Designing a minibinder against the stress protein CsbD

Let me begin with a phenylalanine. On the face of the target that concerns us, it sits beside a lysine, with an aspartate close by, so one small patch offers an aromatic ring and both kinds of charge. The target is general stress protein CsbD from Betaproteobacteria, possibly one domain of it.

Target sequence: MTWDTIQGNWPHLTGQAKFRWDMLSGADLRSVAGDRGELSARIQERYGVSPEEAHAQVQNWEDSAHSSWLY

Starting binder, 94 residues: MSEREESRELLRDALALARGEPVSPAVEERFERIFANPYDYELAAFDIFDVALEEAPPEVIERLRAFFRARIPPGAEPQFEQAEPWLRRRLRRR

Co-folded model of the target and the binder:
């Protein structure tokens, strides 16, 4: 799934994001609003990881994202 | 107010509603919106249960879970089903 698709369907994907990063709050997920950069920033903040590590985690999540998550 | 303190307030308000206690009109309107919208429902549940899992006894957690389960908005069944595995995992870690 591309990031454009993730952003356009963000309200349907917040549960998958919460499951992957359970330290992200509901408020975090709302403020992210499907923005890749904001997701990375919240991961860095909550998990105390480098920008490079957060980017790698987001990339791995994007690569794993499957259209079945939208049903 | 901090994000955590806002979530504690939300938890207290949800619990008051679950117990049938009086709440302000603003709280009523907020929860009417939450229970009318699958996105708001899911995100409010995350914030409430993040606090409850760290700070509340099991009886309070179960009451809140029943409160939310009884009020699934139309079309929120997928969001509810996505949230249940998360909640079960967090409860096992507790």
């Amino acid at each position: 799934m591309t990031w454009d698709t993730i952003q356009g369907n963000w309200p349907h994907l917040t549960g998958q994001a919460k499951f992957r990063w359970d330290m992200l709050s509901g408020a975090d997920l709302r403020s992210v609003a499907g923005d890749r950069g904001e997701l990375s920033a919240r991961i860095q903040e909550r998990y105390g990881v480098s920008p490079e590590e957060a980017h790698a985690q987001v990339q791995n999540w994007e690569d794993s994202a499957h259209s079945s998550w939208l049903y | 107010m901090s994000e955590r303190e806002e979530s504690r307030e939300l938890l207290r308000d949800a619990l008051a509603l679950a117990r049938g206690e009086p709440v302000s009109p603003a709280v009523e309107e907020r929860f009417e919106r939450i229970f009318a919208n699958p996105y708001d429902y899911e995100l409010a549940a995350f914030d409430i249960f993040d606090v409850a899992l760290e700070e509340a006894p099991p009886e309070v957690i179960e009451r809140l879970r029943a409160f939310f389960r009884a009020r699934i908005p139309p079309g929120a069944e997928p969001q509810f089903e996505q949230a249940e595995p998360w909640l079960r995992r967090r409860l096992r870690r507790r």

That phenylalanine is the target's Phe19, and its neighbours are Lys18 and Asp22. In the starting design, the binder's helix 5 covers them with Trp86, Arg89, Arg90 and Arg93. Helix 3 meets target residues from Pro11 to Arg30, using Tyr39, Asp40, Glu42, Leu43, Phe46, Asp47 and Asp50. On helix 1, Glu3 reaches the target's Ser25 and Arg46. All the structures and outcomes here come from computation, not from the bench, so whether any of these proteins really binds is unknown. Each trial modifies the best design so far, which I call the incumbent.

Trial 1. Proline 78 to arginine and tryptophan 86 to glutamine, both on helix 5. For this double variant, the interface with the target is predicted to be better, and it becomes the incumbent. Pro78 had no steady contact; Arg78 hydrogen-bonds to the backbone of the target's Tyr71 and packs against that residue. Trp86 had covered Lys18 and Phe19, while Gln86 keeps only Phe19. Perhaps the new polar contact at Tyr71 outweighs the lost aromatic surface, but the two substitutions are not separated.

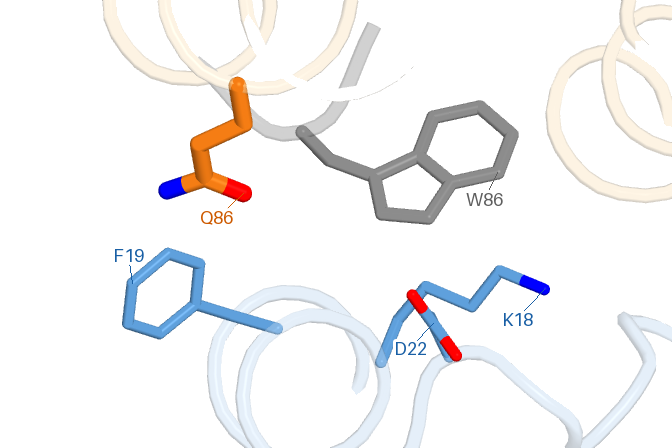
Tryptophan 86 to glutamine, with the old side chain in gray, the new one in orange and the target's Lys18, Phe19 and Asp22 in blue. Here and below, any dashes link polar atoms that lie close in one sampled model; the discussion ignores those that don't recur across predictions.

Trial 2. Glutamate 42 to glutamine on helix 3, arginine 65 to leucine on helix 4, and glutamine 82 to glutamate on helix 5. For binding to the target, the trio is predicted to be beneficial, and it is carried forward. Gln42 keeps the hydrogen bond to the target's Thr14, now without a charge. Position 65 touches nothing steadily before or after, and Glu82 only grazes Gln16. Elsewhere, the binder's Phe46 packs against Gly15 and Arg90 against Asp22. These modest changes don't show which substitution matters.

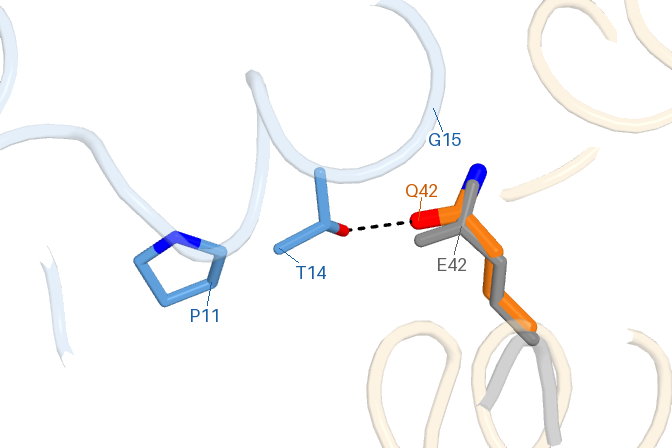
Glutamate 42 to glutamine, near the target's Pro11, Thr14 and Gly15.

Trial 3. Aspartate 47 to glutamate on helix 3 and arginine 93 to valine on helix 5. The interface with the target after this pair is plausibly much less stable, so the incumbent stays. Asp47 had hydrogen-bonded to the backbone of the target's Gly26 and packed against it; Arg93 had formed a salt bridge with Asp22. The model finds no arrangement it trusts for the variant, so its contacts can't be read. Glutamate keeps the charge but is longer, and may fit poorly beside Gly26.

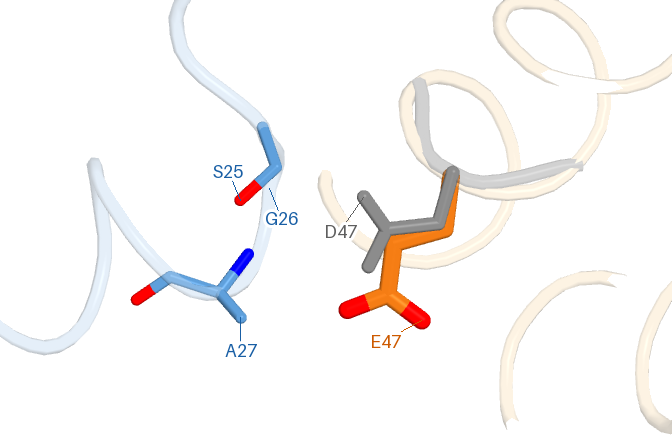
Aspartate 47 to glutamate, laid onto the earlier design's pose, with the target's Ser25, Gly26 and Ala27.

Trial 4. Glutamate 3 to valine on helix 1, with glutamate 82 to tyrosine and glutamine 86 to isoleucine on helix 5. Owing to these three, the complex is predicted to weaken greatly, and the incumbent holds. Glu3 had a hydrogen bond to the target's Ser25, a salt bridge with Arg46 and packing on Ala27, despite sitting near like-charged Asp28. Val3 keeps only Ala27. Tyr82 and Ile86 both lie against Phe19, while Arg90 loses its packing on Asp22. A likely cost is that uncharged valine cannot pair with Arg46.

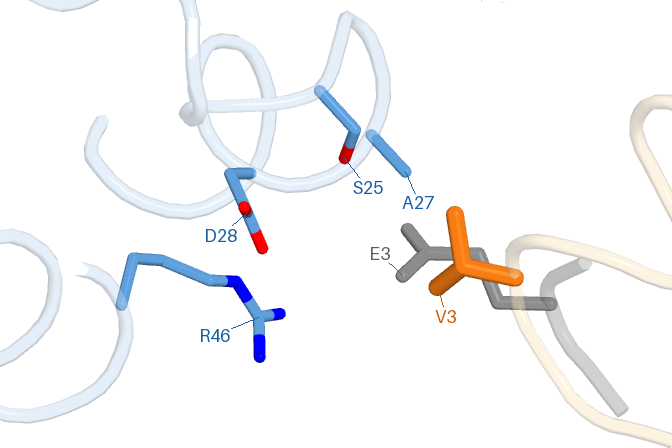
Glutamate 3 to valine, near the target's Ser25, Ala27, Asp28 and Arg46.

Trial 5. Aspartate 47 to alanine on helix 3, with glutamine 79 to leucine and arginine 89 to serine on helix 5. For this triple variant, the interface with the target is predicted to be far worse, and the incumbent is unchanged. Asp47 had bonded to Gly26's backbone, whereas Gln79 and Arg89 made only light contact with the target's His12 and Phe19. No reliable complex emerges. Alanine's side chain has no polar group to replace the bond at Gly26, which may be part of the loss.

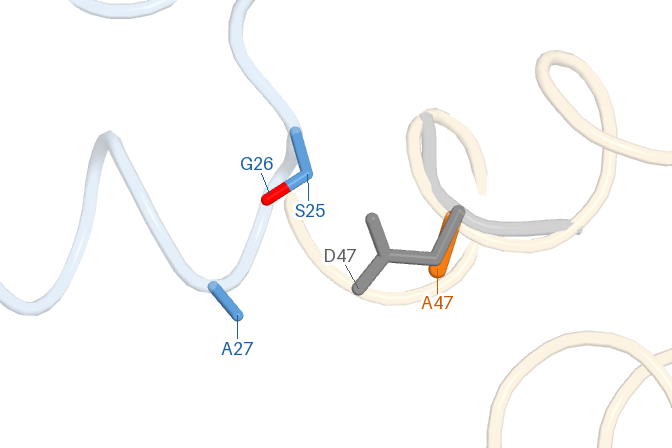
Aspartate 47 to alanine, laid onto the earlier design's pose, with the target's Ser25, Gly26 and Ala27.

Trial 6. Glutamine 42 to histidine and leucine 43 to lysine, neighbours on helix 3. For binding to the target, this pair is predicted to be strongly harmful, and the incumbent remains. Gln42 had held Thr14 by a hydrogen bond, and Leu43 had nestled against the target's Thr14, Gly26, Leu29 and Arg30. The variant's placement is too uncertain to interpret. Lysine's positive charge probably sits badly near Arg30.

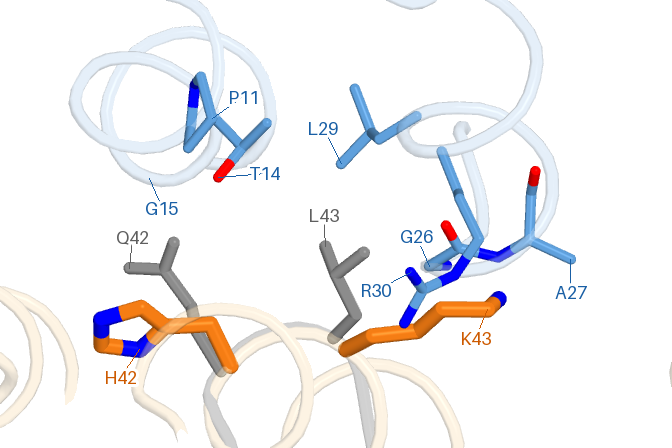
Glutamine 42 to histidine and leucine 43 to lysine, laid onto the earlier design's pose, with the target's Pro11, Thr14, Gly15, Gly26, Ala27, Leu29 and Arg30.

Trial 7. Glutamine 42 to leucine and leucine 43 to histidine on helix 3, plus glutamate 82 to arginine on helix 5. The interface with the target after these substitutions is plausibly much less stable, and the incumbent keeps its place. The same Thr14 hydrogen bond and the same leucine packing are at stake, while Glu82 had little to lose. Again no dependable pose appears. Leucine at 42 cannot make the side-chain hydrogen bond that glutamine made, a plausible contributor.

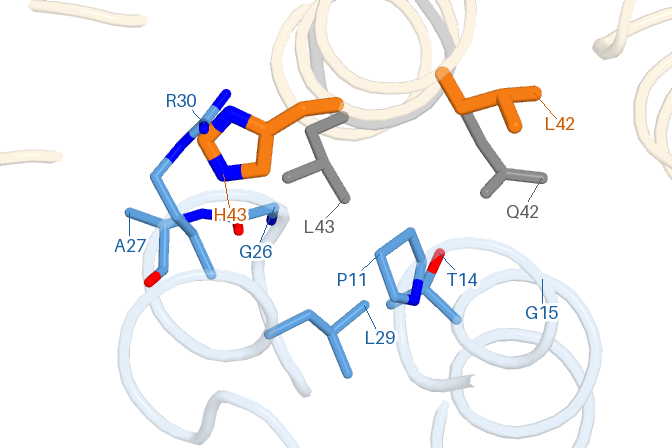
Glutamine 42 to leucine and leucine 43 to histidine, laid onto the earlier design's pose, with the target's Pro11, Thr14, Gly15, Gly26, Ala27, Leu29 and Arg30.

Trial 8. Tyrosine 39 to phenylalanine and glutamine 42 to leucine, both on helix 3. Owing to this pair, the complex is expected to weaken, and the incumbent stands. Phe39 actually touches more than Tyr39 did: the target's Trp10, Thr14 and Arg30 as well as Pro11. Arg78 and Gln79 also gain hydrogen bonds, to the backbones of His12 and Pro11. But Leu42 makes no steady contact, and Phe46 leaves Gly26. Losing the polar group at 42 may cost more than the added packing returns.

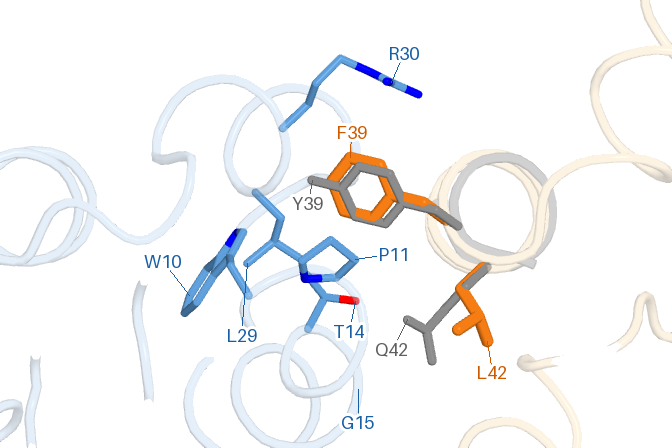
Tyrosine 39 to phenylalanine and glutamine 42 to leucine, near the target's Trp10, Pro11, Thr14, Gly15, Leu29 and Arg30.

Trial 9. Glutamate 3 to arginine on helix 1, with glutamine 42 to methionine and aspartate 50 to lysine on helix 3. For this variant, the interface with the target is predicted to be far worse, and the incumbent is retained. Glu3 had paired with the target's Arg46, and Asp50 with Lys18. The modelled complex is not dependable. Two reversed charges now risk repelling the very residues they once attracted.

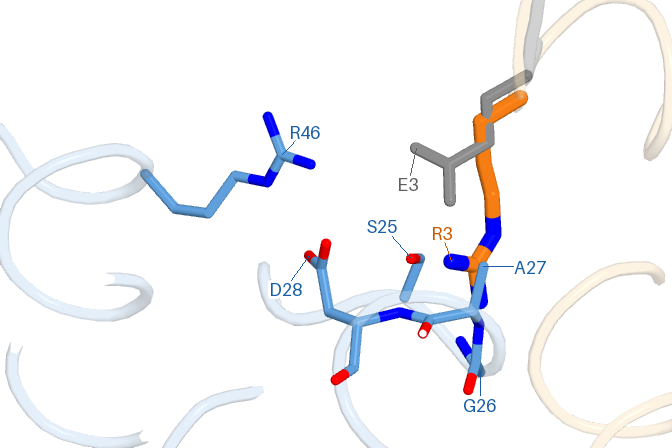
Glutamate 3 to arginine, laid onto the earlier design's pose, with the target's Ser25, Gly26, Ala27, Asp28 and Arg46.

Trial 10. Tyrosine 39 to proline on helix 3, with arginine 78 to proline and glutamate 82 to glutamine on helix 5. For binding to the target, the trio is predicted to be strongly harmful, and it is set aside. Pro39 still packs against Pro11, and Gln82 still grazes Gln16. Pro78 stays against Tyr71 but loses the hydrogen bond to its backbone, and Gln42 lets go of Thr14. The missing polar side chain at 78 may be one cause among several.

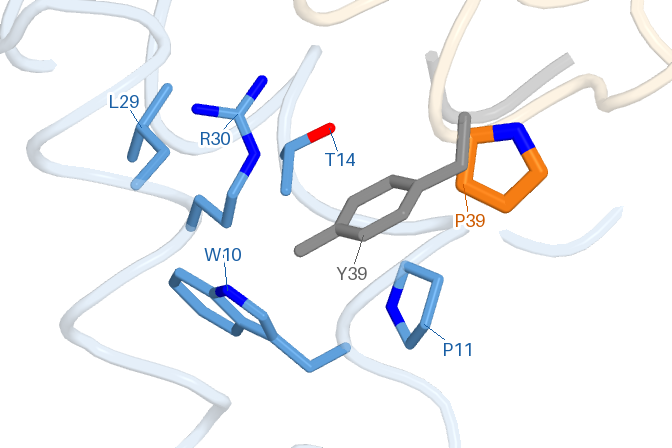
Tyrosine 39 to proline, near the target's Trp10, Pro11, Thr14, Leu29 and Arg30.

Trial 11. Glutamate 3 to aspartate on helix 1 and arginine 93 to methionine on helix 5. The interface with the target after this pair is plausibly less stable, so the incumbent continues. Neither Asp3 nor Met93 makes a steady contact, and Phe46 loses Gly15. Aspartate keeps the negative charge but is shorter, perhaps too short for Ser25 and Arg46.

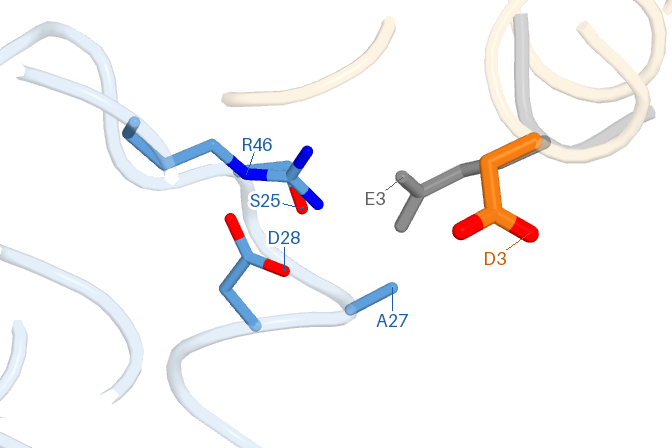
Glutamate 3 to aspartate, near the target's Ser25, Ala27, Asp28 and Arg46.

Trial 12. Leucine 43 to arginine on helix 3, with arginine 90 to serine and arginine 93 to lysine on helix 5. Owing to these substitutions, the complex is predicted to weaken greatly, and the incumbent survives. Arg90 and Arg93 had both formed salt bridges with the target's Asp22; lysine could still offer a positive charge, serine cannot. The variant's contacts remain unresolved. At 43, another positive charge near Arg30 is a likely problem.

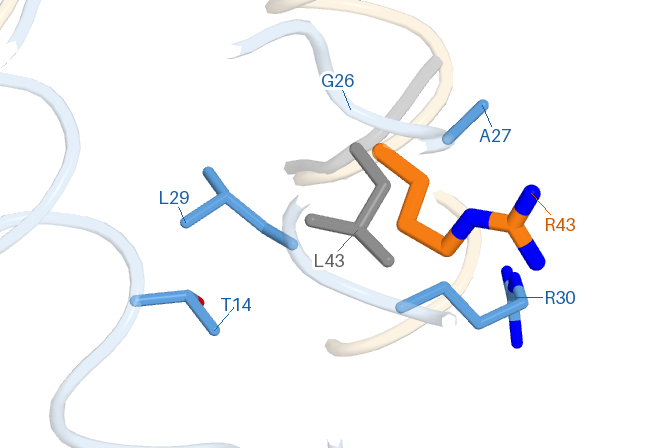
Leucine 43 to arginine, laid onto the earlier design's pose, with the target's Thr14, Gly26, Ala27, Leu29 and Arg30.

Trial 13. Leucine 43 to isoleucine and aspartate 47 to asparagine on helix 3, plus arginine 93 to phenylalanine on helix 5. For this triple variant, the interface with the target is predicted to be far worse, and the incumbent is kept. Isoleucine is as greasy as leucine, so polarity at 43 cannot be the explanation here. Asparagine nearly matches aspartate in size but lacks its charge, which may matter beside Gly26. With no trusted pose, the three remain entangled.

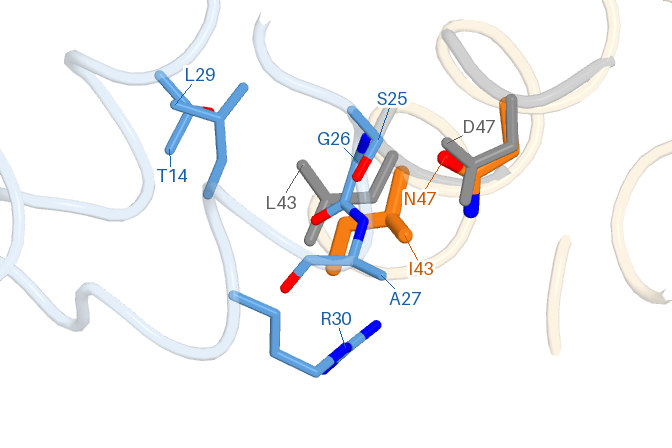
Leucine 43 to isoleucine and aspartate 47 to asparagine, laid onto the earlier design's pose, with the target's Thr14, Ser25, Gly26, Ala27, Leu29 and Arg30.

Trial 14. Glutamine 42 to leucine, leucine 43 to glutamine and phenylalanine 46 to glutamate, all on helix 3. For binding to the target, this trio is predicted to be strongly harmful, and it goes no further. Phe46 had packed against the target's Thr14, Gly15, Lys18, Gly26 and Leu29. Glutamate might attract Lys18, but it surrenders the broad aromatic surface, a probable loss. The model offers no firm replacement contacts.

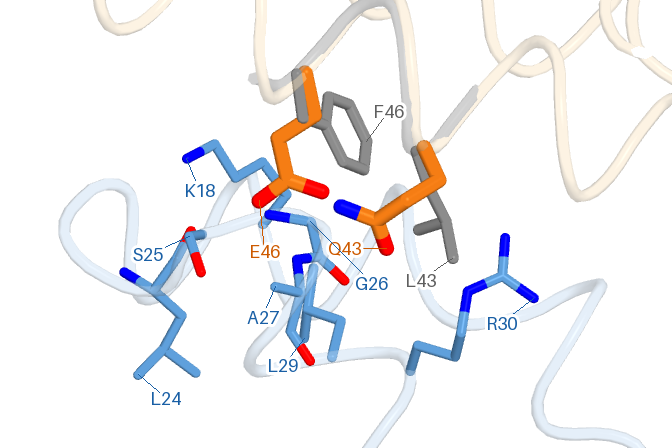
Leucine 43 to glutamine and phenylalanine 46 to glutamate, laid onto the earlier design's pose, with the target's Lys18, Leu24, Ser25, Gly26, Ala27, Leu29 and Arg30.

Trial 15. Arginine 78 to methionine and glutamine 86 to lysine, both on helix 5. The interface with the target after this pair is plausibly much less stable, and the incumbent stays put. Arg78 had held Tyr71 through a backbone hydrogen bond and packing, while Gln86 lay against Phe19. The new arrangement cannot be trusted. Methionine can pack, but its side chain is poorly suited to replacing arginine's hydrogen bond.

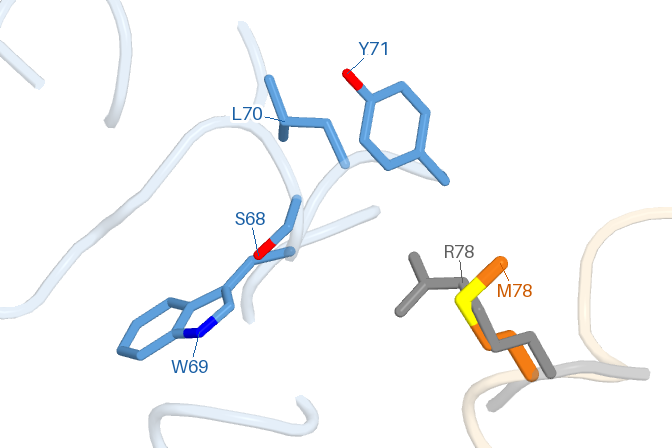
Arginine 78 to methionine, laid onto the earlier design's pose, with the target's Ser68, Trp69, Leu70 and Tyr71.

Trial 16. Glutamate 3 to glutamine on helix 1, aspartate 47 to valine on helix 3 and arginine 93 to isoleucine on helix 5. Owing to these three, the complex is predicted to weaken greatly, and the incumbent is untouched. Each replaced residue had a polar or charged partner: Arg46, Gly26's backbone and Asp22. Glutamine is close to glutamate in size, but without the charge it cannot keep the salt bridge. Again, no credible pose shows what replaces these contacts.

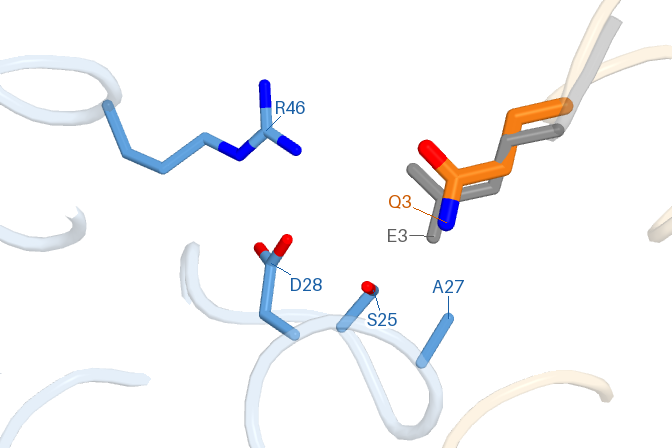
Glutamate 3 to glutamine, laid onto the earlier design's pose, with the target's Ser25, Ala27, Asp28 and Arg46.

Trial 17. Proline 85 to alanine, glutamine 86 to tryptophan and arginine 93 to alanine, all on helix 5. For this triple variant, the interface with the target is predicted to be better, and it becomes the incumbent. Ala85 now packs against Phe19, and Trp86 spans Lys18, Phe19 and Asp22. Ala93 gives up its salt bridge with Asp22, but Arg90 keeps one. On helix 3, Tyr39 gains Trp10 and Thr14, and Gln42 gains a hydrogen bond to Gly15's backbone, though Phe46 loses Thr14 and Gly26. The larger aromatic surface at Phe19 may help, without being the proven cause.

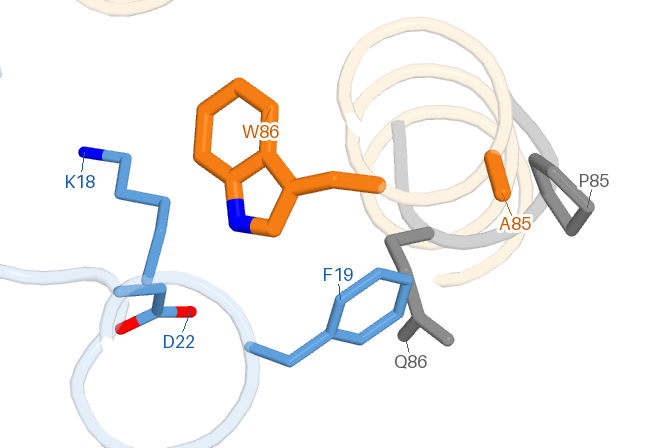
Proline 85 to alanine and glutamine 86 to tryptophan, near the target's Lys18, Phe19 and Asp22.

Trial 18. Glutamate 3 to methionine on helix 1 and glutamine 42 to lysine on helix 3. For binding to the target, this pair is predicted to be strongly harmful, and the incumbent prevails. Met3 keeps Ala27 but loses Ser25 and Arg46, as expected of an uncharged side chain. Lys42 retains Thr14 and gains Pro11's backbone, yet drops Gly15's. Contacts also disappear between Tyr39 and Trp10, Arg78 and Trp69, and Ala85 and Phe19.

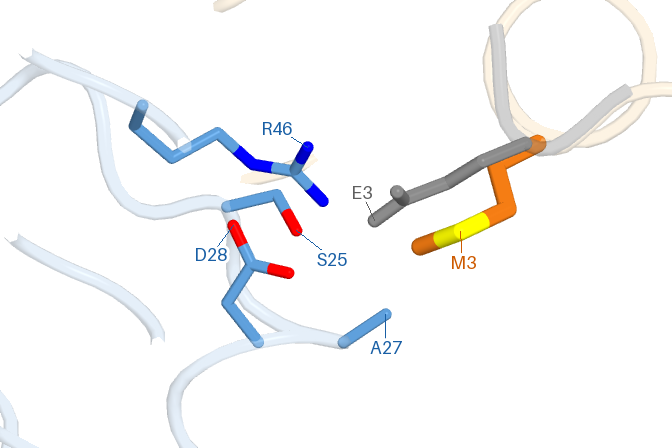
Glutamate 3 to methionine, near the target's Ser25, Ala27, Asp28 and Arg46.

The overall best is therefore the design from trial 17, predicted to be far better than the start. It differs by Gln42, Leu65, Arg78, Glu82, Ala85 and Ala93; Trp86 is back to the starting residue.

Final design: MSEREESRELLRDALALARGEPVSPAVEERFERIFANPYDYQLAAFDIFDVALEEAPPEVIERLLAFFRARIPPGAERQFEEAEAWLRRRLRAR

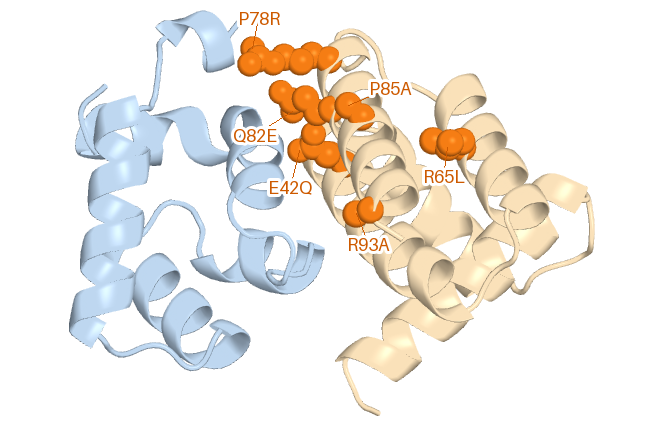
The whole final complex, with the target in pale blue, the binder in pale orange and the side chains that differ from the start as orange spheres.

So what does this target want from a binder? The predictions favor glutamate at 3, long enough and charged to meet Ser25 and Arg46; all five other residues tried there came in losing combinations. On helix 3, they favor a greasy leucine at 43, aromatic residues at 39 and 46, glutamine at 42 for Thr14, and aspartates at 47 and 50 for Gly26 and Lys18. On helix 5, they favor arginine at 78 for Tyr71, an aromatic at 86 over Phe19, and arginine at 90 for Asp22. Position 86 needs caution, since glutamine also appeared in a winning combination. Arginine at 93 looks dispensable, at least alongside the other changes of trial 17. What to avoid, on these predictions, is extra positive charge near Arg30, reversed charge opposite Arg46 or Lys18, and loss of the polar groups facing Thr14 and Gly26. Every trial combined substitutions, so these are lessons about patterns, not verdicts on single residues.